Editing an antibody Fv against a streptococcal phage-related protein

The target is a phage-related protein from Streptococcus, possibly just one domain of it. The site is a mostly helical surface bordered by a strand and loops, with a mix of hydrophobic and polar side chains.

Target sequence: MHTIYFYKDKHGNQPVLDYMKELASLNSKDSRIKLNKLNDYIELLSQQGTRAGEPYIKHLEAEIWELRPLRDRILFVAWIDGSFVLLHHFVKKTQKTPRREIEKAKRELQDLKERGLKDEE

Starting Fv: VH: QVELVQSGAEVKKPGESLKISCKGSGYSFTFYLIGWVRQAPGKGLEWMGIIWPQDSDTRYSPSFQGQVTISADKSISTAYLQWSSLKASDTAMYYCARPLNIVTAAVLDYWGQGTLVTVSS VL: DIALTQPASVSGSPGQSITISCTGTSSDVGRLDLVSWYQQHPGKAPKLMIYEVSERPSGVSNRFSGSKSGNTASLTISGLQAEDEADYYCSSSADSDSSVVFGGGTKLTVL

Folding the sequences together gives this model.
Amino acid sequence: MHTIYFYKDKHGNQPVLDYMKELASLNSKDSRIKLNKLNDYIELLSQQGTRAGEPYIKHLEAEIWELRPLRDRILFVAWIDGSFVLLHHFVKKTQKTPRREIEKAKRELQDLKERGLKDEE
Amino acid sequence: QVELVQSGAEVKKPGESLKISCKGSGYSFTFYLIGWVRQAPGKGLEWMGIIWPQDSDTRYSPSFQGQVTISADKSISTAYLQWSSLKASDTAMYYCARPLNIVTAAVLDYWGQGTLVTVSS
Amino acid sequence: DIALTQPASVSGSPGQSITISCTGTSSDVGRLDLVSWYQQHPGKAPKLMIYEVSERPSGVSNRFSGSKSGNTASLTISGLQAEDEADYYCSSSADSDSSVVFGGGTKLTVL
């Protein structure tokens, strides 16, 4: 089993967690389906790691991986002691992952390497 | 296999402090909320509050705000419910529970076995 | 706040179907599309039987079903059996703050 962390930026924002909380606060069937699927895919990552493979998980480039629940995409990296860090989400609008999202994930990874995972806020 | 194991029964006097525990295993502990539910003898279930162990974000039912402290030690996958000064009316069974979803306590899927707290002179 | 009202008790004979109601009683009615039902045998922790009104967790008998109409959710147990004798609680989410409200509970007696 792999520990899953949410990335927290220097301003205290947790992009993936904040998105999931937003979905939980909406009163619609669509938002519940998205949230449940997101939860299932993150649990799958925790149970199987990247071995779960496509269609659930895809390697993009360098350290950057992608979870693929429905039309949501979560970019993540492997971390210390077999853990994973979920960086941010976006909604799929094209067939390929936009370059800007990959570059954002690389900046988030660099920030994570510099500051580590912060527990005390 | 998800499991929540609670500390043993307690017999206390009014005015004493108490801290009871709930240890989670078989899942990524920091990823899910932990809720606490009270059941007075012969009475129904009462939601007390929740904590998200990753950042210790804690929310209380208005009925329990200021009456108890909910905390967690994520390094040992354990959540706590604590009183600084017990009252006889605190006599109850206390359950911890993990919700089905990571960001909402709406559906409590896994329950601890309960901790009976008896407060009497 | 949200209040959920259940009958104090219901009873039935083996093989019958029974229904337990759960009615919202406040103007800020919670998410009745997120109603859950829990079964609790004496001395045991509650067990999730139904969630999101009508969804059944893995391992729960299809004799248990849930529905809603207006401001009332219902748990129906068909083919009633002796082991169904327990307390049953409905619950709902209180709006957007991730809090939970339980009904007062219903004691099911199998005669």

Every structure and outcome here is computed rather than measured, with rankings based on how a predicted interface scores. HC and LC mark the binder's heavy and light chains, each numbered sequentially rather than by an antibody scheme.

At the start, HC Phe31 sits against target Ile4, Phe6 and Ile42, while CDR-H3 lays HC Asn101, Ile102 and Val103 across the helices. Salt bridges join HC Asp57 to target Lys21, HC Lys74 to target Asp119, and LC Asp33 to target Arg32. Each design is compared with its parent, the best design so far.

The first design combines HC Q54W, N101V and V107T, and it ranks higher. In CDR-H2, HC Gln54 rests on target Phe6. The larger tryptophan keeps that contact, reaches target Leu17 and hydrogen-bonds to target Gln14. HC Val101 still lies against target Leu35 and Asn39, but gives up the asparagine's hydrogen bond to target Asn36. HC position 107 has no stable contact either way. The broader aromatic surface may help, but the edits cannot be credited separately. All three carry forward.

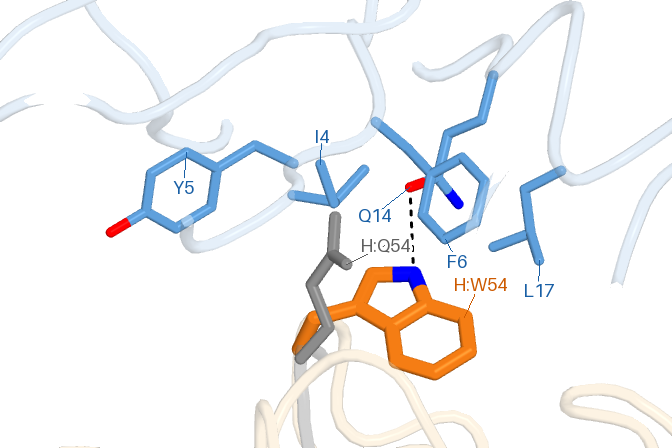
HC Q54W near target Phe6, Gln14 and Leu17, with the old side chain gray, the new one orange and target residues blue. Here and below, any dashes link polar atoms that lie close in one sampled model; only those that persist from model to model count as bonds in the text.

HC F31L, in CDR-H1, ranks higher and becomes the parent. Leucine meets the same target residues as phenylalanine: Ile4, Phe6 and Ile42. The gains are nearby, where HC Ser28 now hydrogen-bonds to the backbone of target Ile4 and HC Ile102 reaches target Ile42. A smaller hydrophobic side chain probably lets its neighbors settle closer.

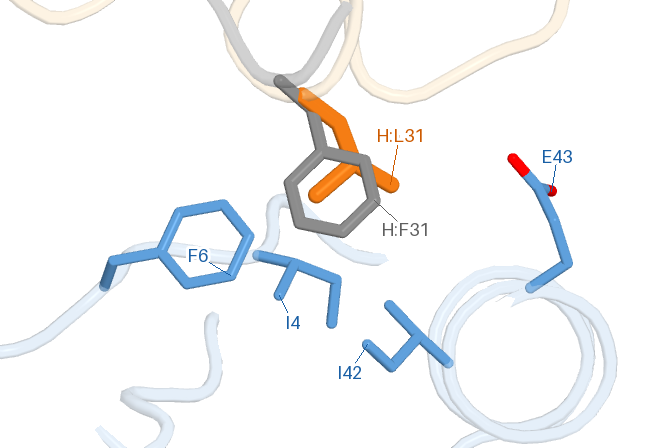
HC F31L with target Ile4, Phe6, Ile42 and Glu43.

With LC G30R, in CDR-L1, the ranking hardly moves, so the parent stays. Glycine has no lasting contact, and arginine only grazes target Asn27, apparently finding little use for its length or charge. LC Asp97 also loses its contact with target Ala24.

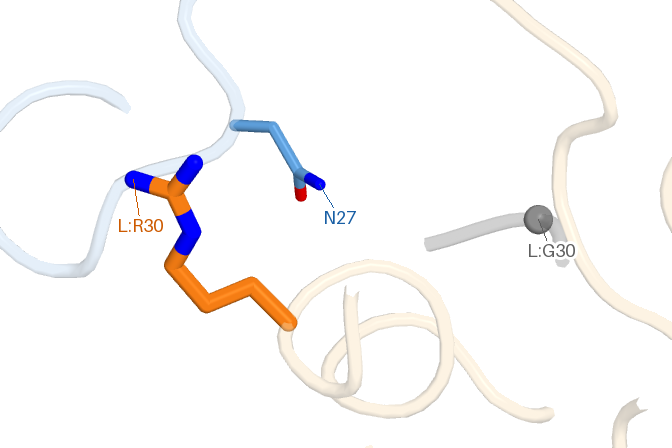
LC G30R beside target Asn27, with the old binder overlaid on the new pose.

LC E52D ranks level with the parent and is not kept. This CDR-L2 glutamate lies against target Arg32, forms a salt bridge with it and hydrogen-bonds to target Asn36. Aspartate, one carbon shorter, retains only the packing. Those polar links seem to add little, perhaps because water competes for them.

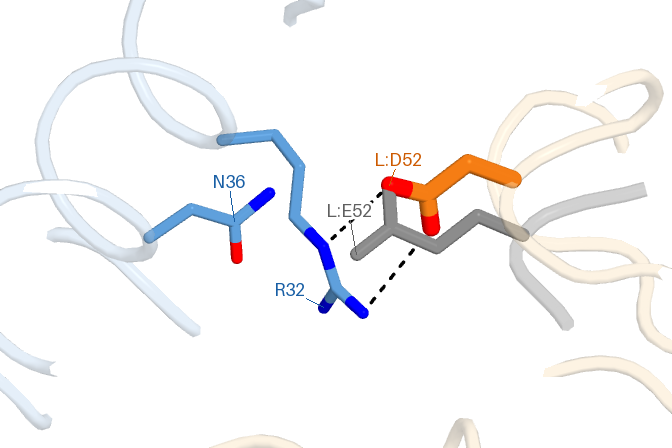
LC E52D with target Arg32 and Asn36.

Next is HC T30H, which ranks about the same and leaves the parent in place. Threonine only brushes target Ile4, whereas histidine bonds to that residue's backbone and leans on target Thr3. HC Ser28 switches its hydrogen bond from target Ile4 to Ser46, HC Val101 gains contact with target Asn39, and HC Leu31 loses target Ile42. It looks like an even trade.

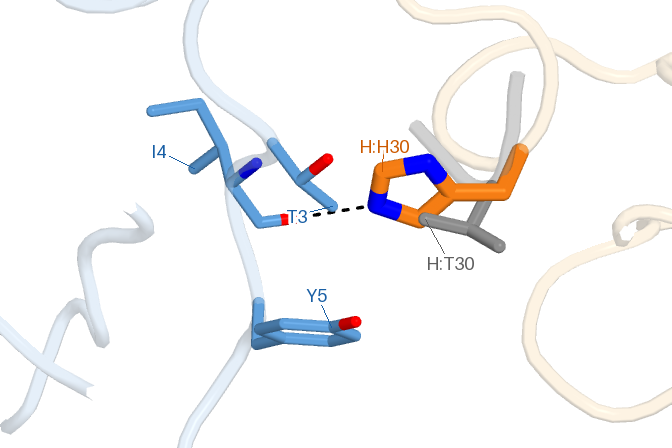
HC T30H alongside target Thr3, Ile4 and Tyr5.

Combining HC S28R, L31I and V101A gives a design that ranks far lower, and none of the edits is kept. In the parent, HC Ser28 bonds to the target Ile4 backbone, HC Leu31 covers target Ile4, Phe6 and Ile42, and HC Val101 touches target Leu35. The variant cannot be placed reliably, so its contacts are unknown. Arginine adds bulk and charge, isoleucine branches closer to the backbone, and alanine offers less surface. Any of these could contribute.

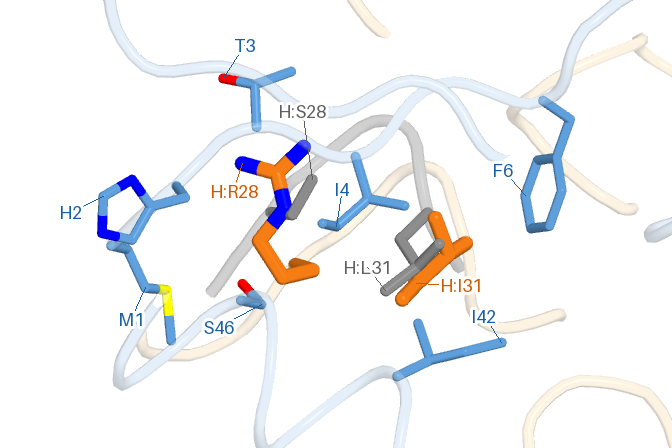
HC S28R and L31I with target residues including Ile4, Phe6, Ile42 and Ser46.

HC D55R leaves the ranking essentially unchanged and is set aside. The CDR-H2 aspartate skims target Gln14 and Asp119. Arginine makes fuller contact with Gln14 but brings its positive charge near target Lys8, which may cancel the benefit. The contact between LC Asp97 and target Ala24 also disappears.

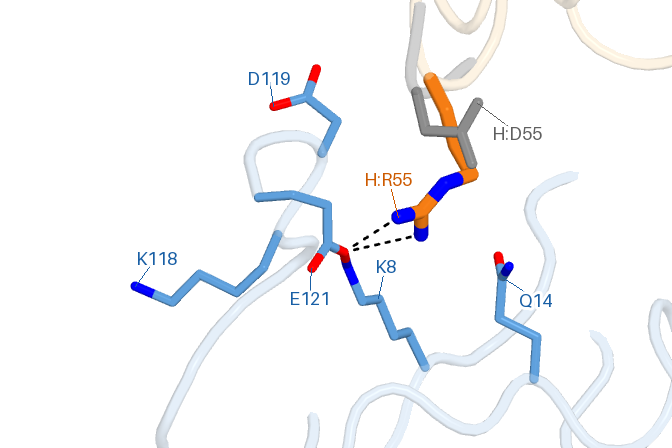
HC D55R among target Lys8, Gln14, Lys118, Asp119 and Glu121.

The design with LC D33L roughly ties the parent, which stays. Aspartate rests against target Arg32 and pairs with its charge, while leucine makes only glancing contact with target Asn27 and Arg32. As with LC E52D, one salt bridge to this arginine appears dispensable, though removing both is untested.

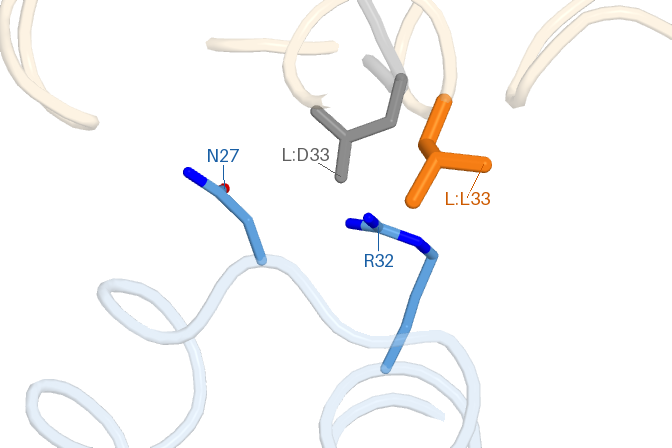
LC D33L near target Asn27 and Arg32.

HC T30Y makes no real difference to the ranking and is not carried forward. In place of threonine's faint touch on target Ile4, the ring lies against target Thr3 and Tyr5. However, HC Ser28 loses its bond to the target Ile4 backbone, and LC Asp97 leaves target Ala24. Both rings tried here seem to gain strand contact at a neighbor's expense.

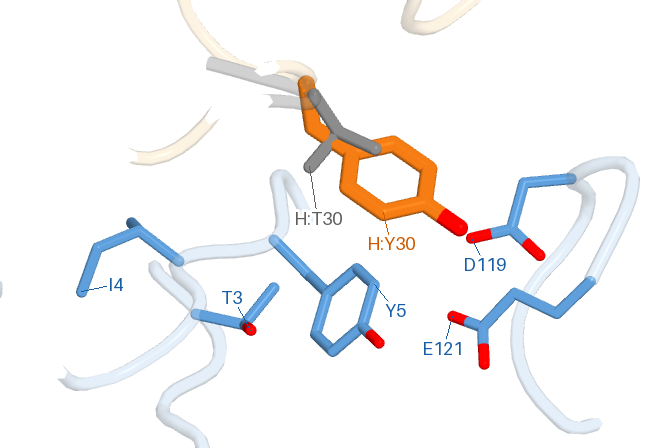
HC T30Y with target Thr3, Ile4, Tyr5, Asp119 and Glu121.

Together, HC S28F, HC W54Q and LC D97G rank lower, so the parent stands. HC Phe28 exchanges serine's backbone hydrogen bond for packing against target Thr3 and Ile4. HC Trp54, which in this parent touches target Tyr5 and Leu117 and bonds to Gln14, becomes a glutamine that keeps Tyr5 and bonds to the backbone of target Ile4 and Phe6. LC Gly97 loses aspartate's contact with target Ala24 and its bond to the Ser25 backbone, although HC Thr104 and LC Ser96 pick up contacts with those residues. Losing the tryptophan is a plausible cost, but it is not isolated.

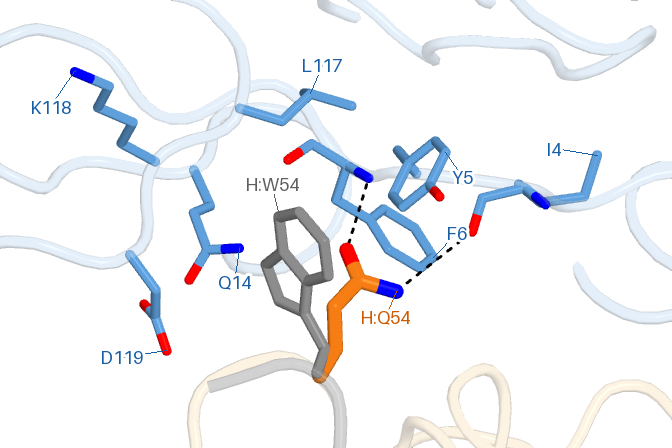
HC W54Q with target residues including Ile4, Tyr5, Phe6, Gln14 and Leu117.

HC V103D ranks far lower and is dropped. The parent's valine nestles against target Met20, Lys21 and Leu35, while the variant has no dependable predicted placement. Aspartate is similar in size, so the likely problem is stripping water from a charge in a largely hydrophobic spot. The nearby lysine apparently cannot compensate.

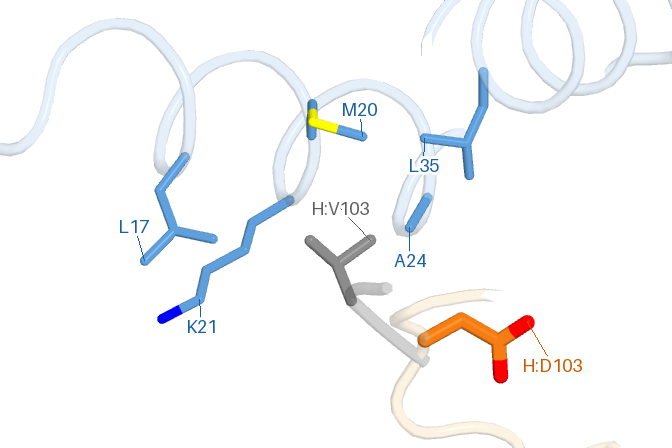
HC V103D overlaid on the parent's pose, with target Leu17, Met20, Lys21, Ala24 and Leu35.

With LC S99G, in CDR-L3, the design ranks higher and takes over as parent. Neither residue contacts the target consistently. Elsewhere, HC Trp52 loses target Leu17 and LC Asp97 loses target Ala24, so the contacts do not explain the gain. Glycine may permit a more favorable loop shape.

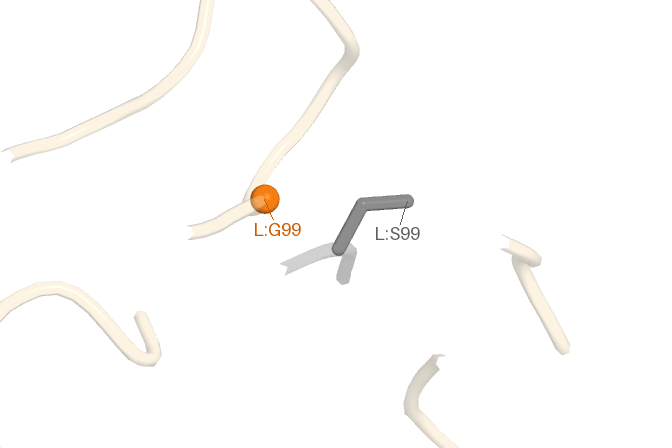
LC S99G, with no target residue close enough to draw.

HC P99S ranks lower, and the proline stays. Neither side chain has a stable target contact, yet HC Tyr32 stops packing against target Glu43 and HC Trp54 loses a hydrogen bond to the target Phe6 backbone. A potentially repulsive approach of HC Arg59 to target Lys21 also goes. Proline's rigidity may support CDR-H3 and the loops beside it.

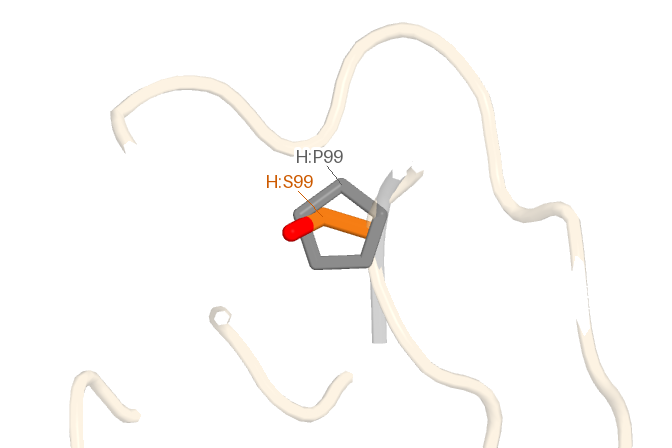
HC P99S, with no target residue within drawing range.

Pairing HC D109A with LC D97N yields a design that ranks higher, and both edits are kept. Neither position holds a target contact before or after, so contacts offer no explanation. Each edit removes a negative charge, which could alter loop conformation or longer-range electrostatics, but their contributions cannot be separated.

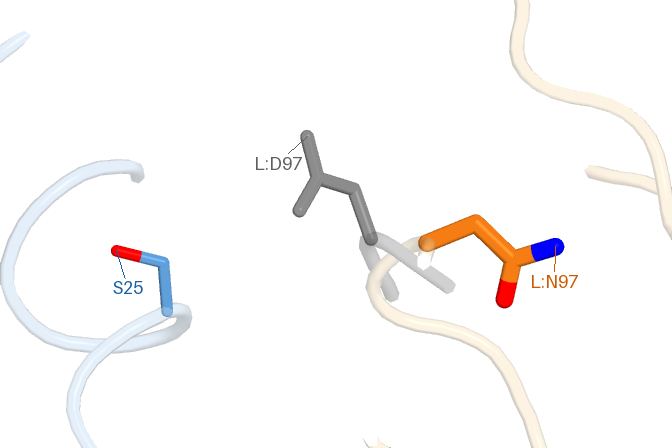
LC D97N near target Ser25.

That design is the best overall, ranking far higher than the start with a confidently predicted interface. It carries HC F31L, Q54W, N101V, V107T and D109A, plus LC D97N and S99G.

Final Fv: VH: QVELVQSGAEVKKPGESLKISCKGSGYSFTLYLIGWVRQAPGKGLEWMGIIWPWDSDTRYSPSFQGQVTISADKSISTAYLQWSSLKASDTAMYYCARPLVIVTAATLAYWGQGTLVTVSS VL: DIALTQPASVSGSPGQSITISCTGTSSDVGRLDLVSWYQQHPGKAPKLMIYEVSERPSGVSNRFSGSKSGNTASLTISGLQAEDEADYYCSSSADSNSGVVFGGGTKLTVL

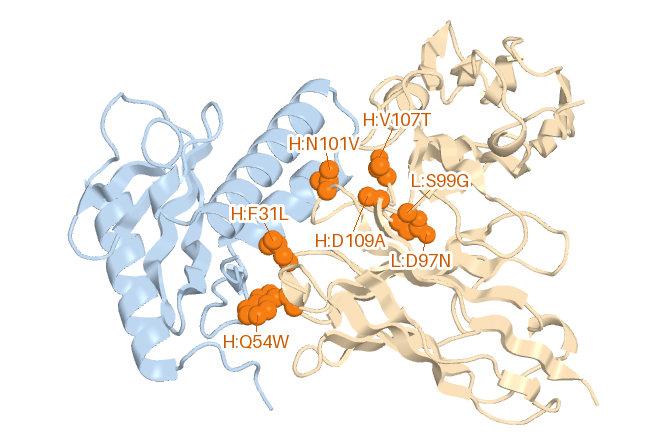
The final complex, with the target pale blue, the binder pale orange and side chains that differ from the start as orange spheres.

For this target, the predictions favor a hydrophobic center supplied by the heavy chain. HC Val101, Ile102 and Val103 cover the helical surface around target Met20, Leu35, Asn39 and Ile42. At HC position 31, leucine suits the target's Ile4, Phe6 and Ile42 patch better than phenylalanine. A large aromatic at HC position 54 spans target Tyr5, Phe6 and Leu117, though its support comes only from combined edits.

Around that center, the favored design has hydrogen bonds from HC Ser28 and Tyr32 to the target Ile4 backbone and Glu43, respectively. Salt bridges link HC Asp55 and Asp57 to target Lys21, and HC Lys74 to target Asp119. HC positions 30 and 55 and LC positions 30, 33 and 52 tolerate the substitutions tried without benefit. Away from the target, the predictions prefer HC Pro99 and LC Gly99. They argue against serine at HC position 99, and most strongly against aspartate at HC position 103 or the combination of HC S28R, L31I and V101A.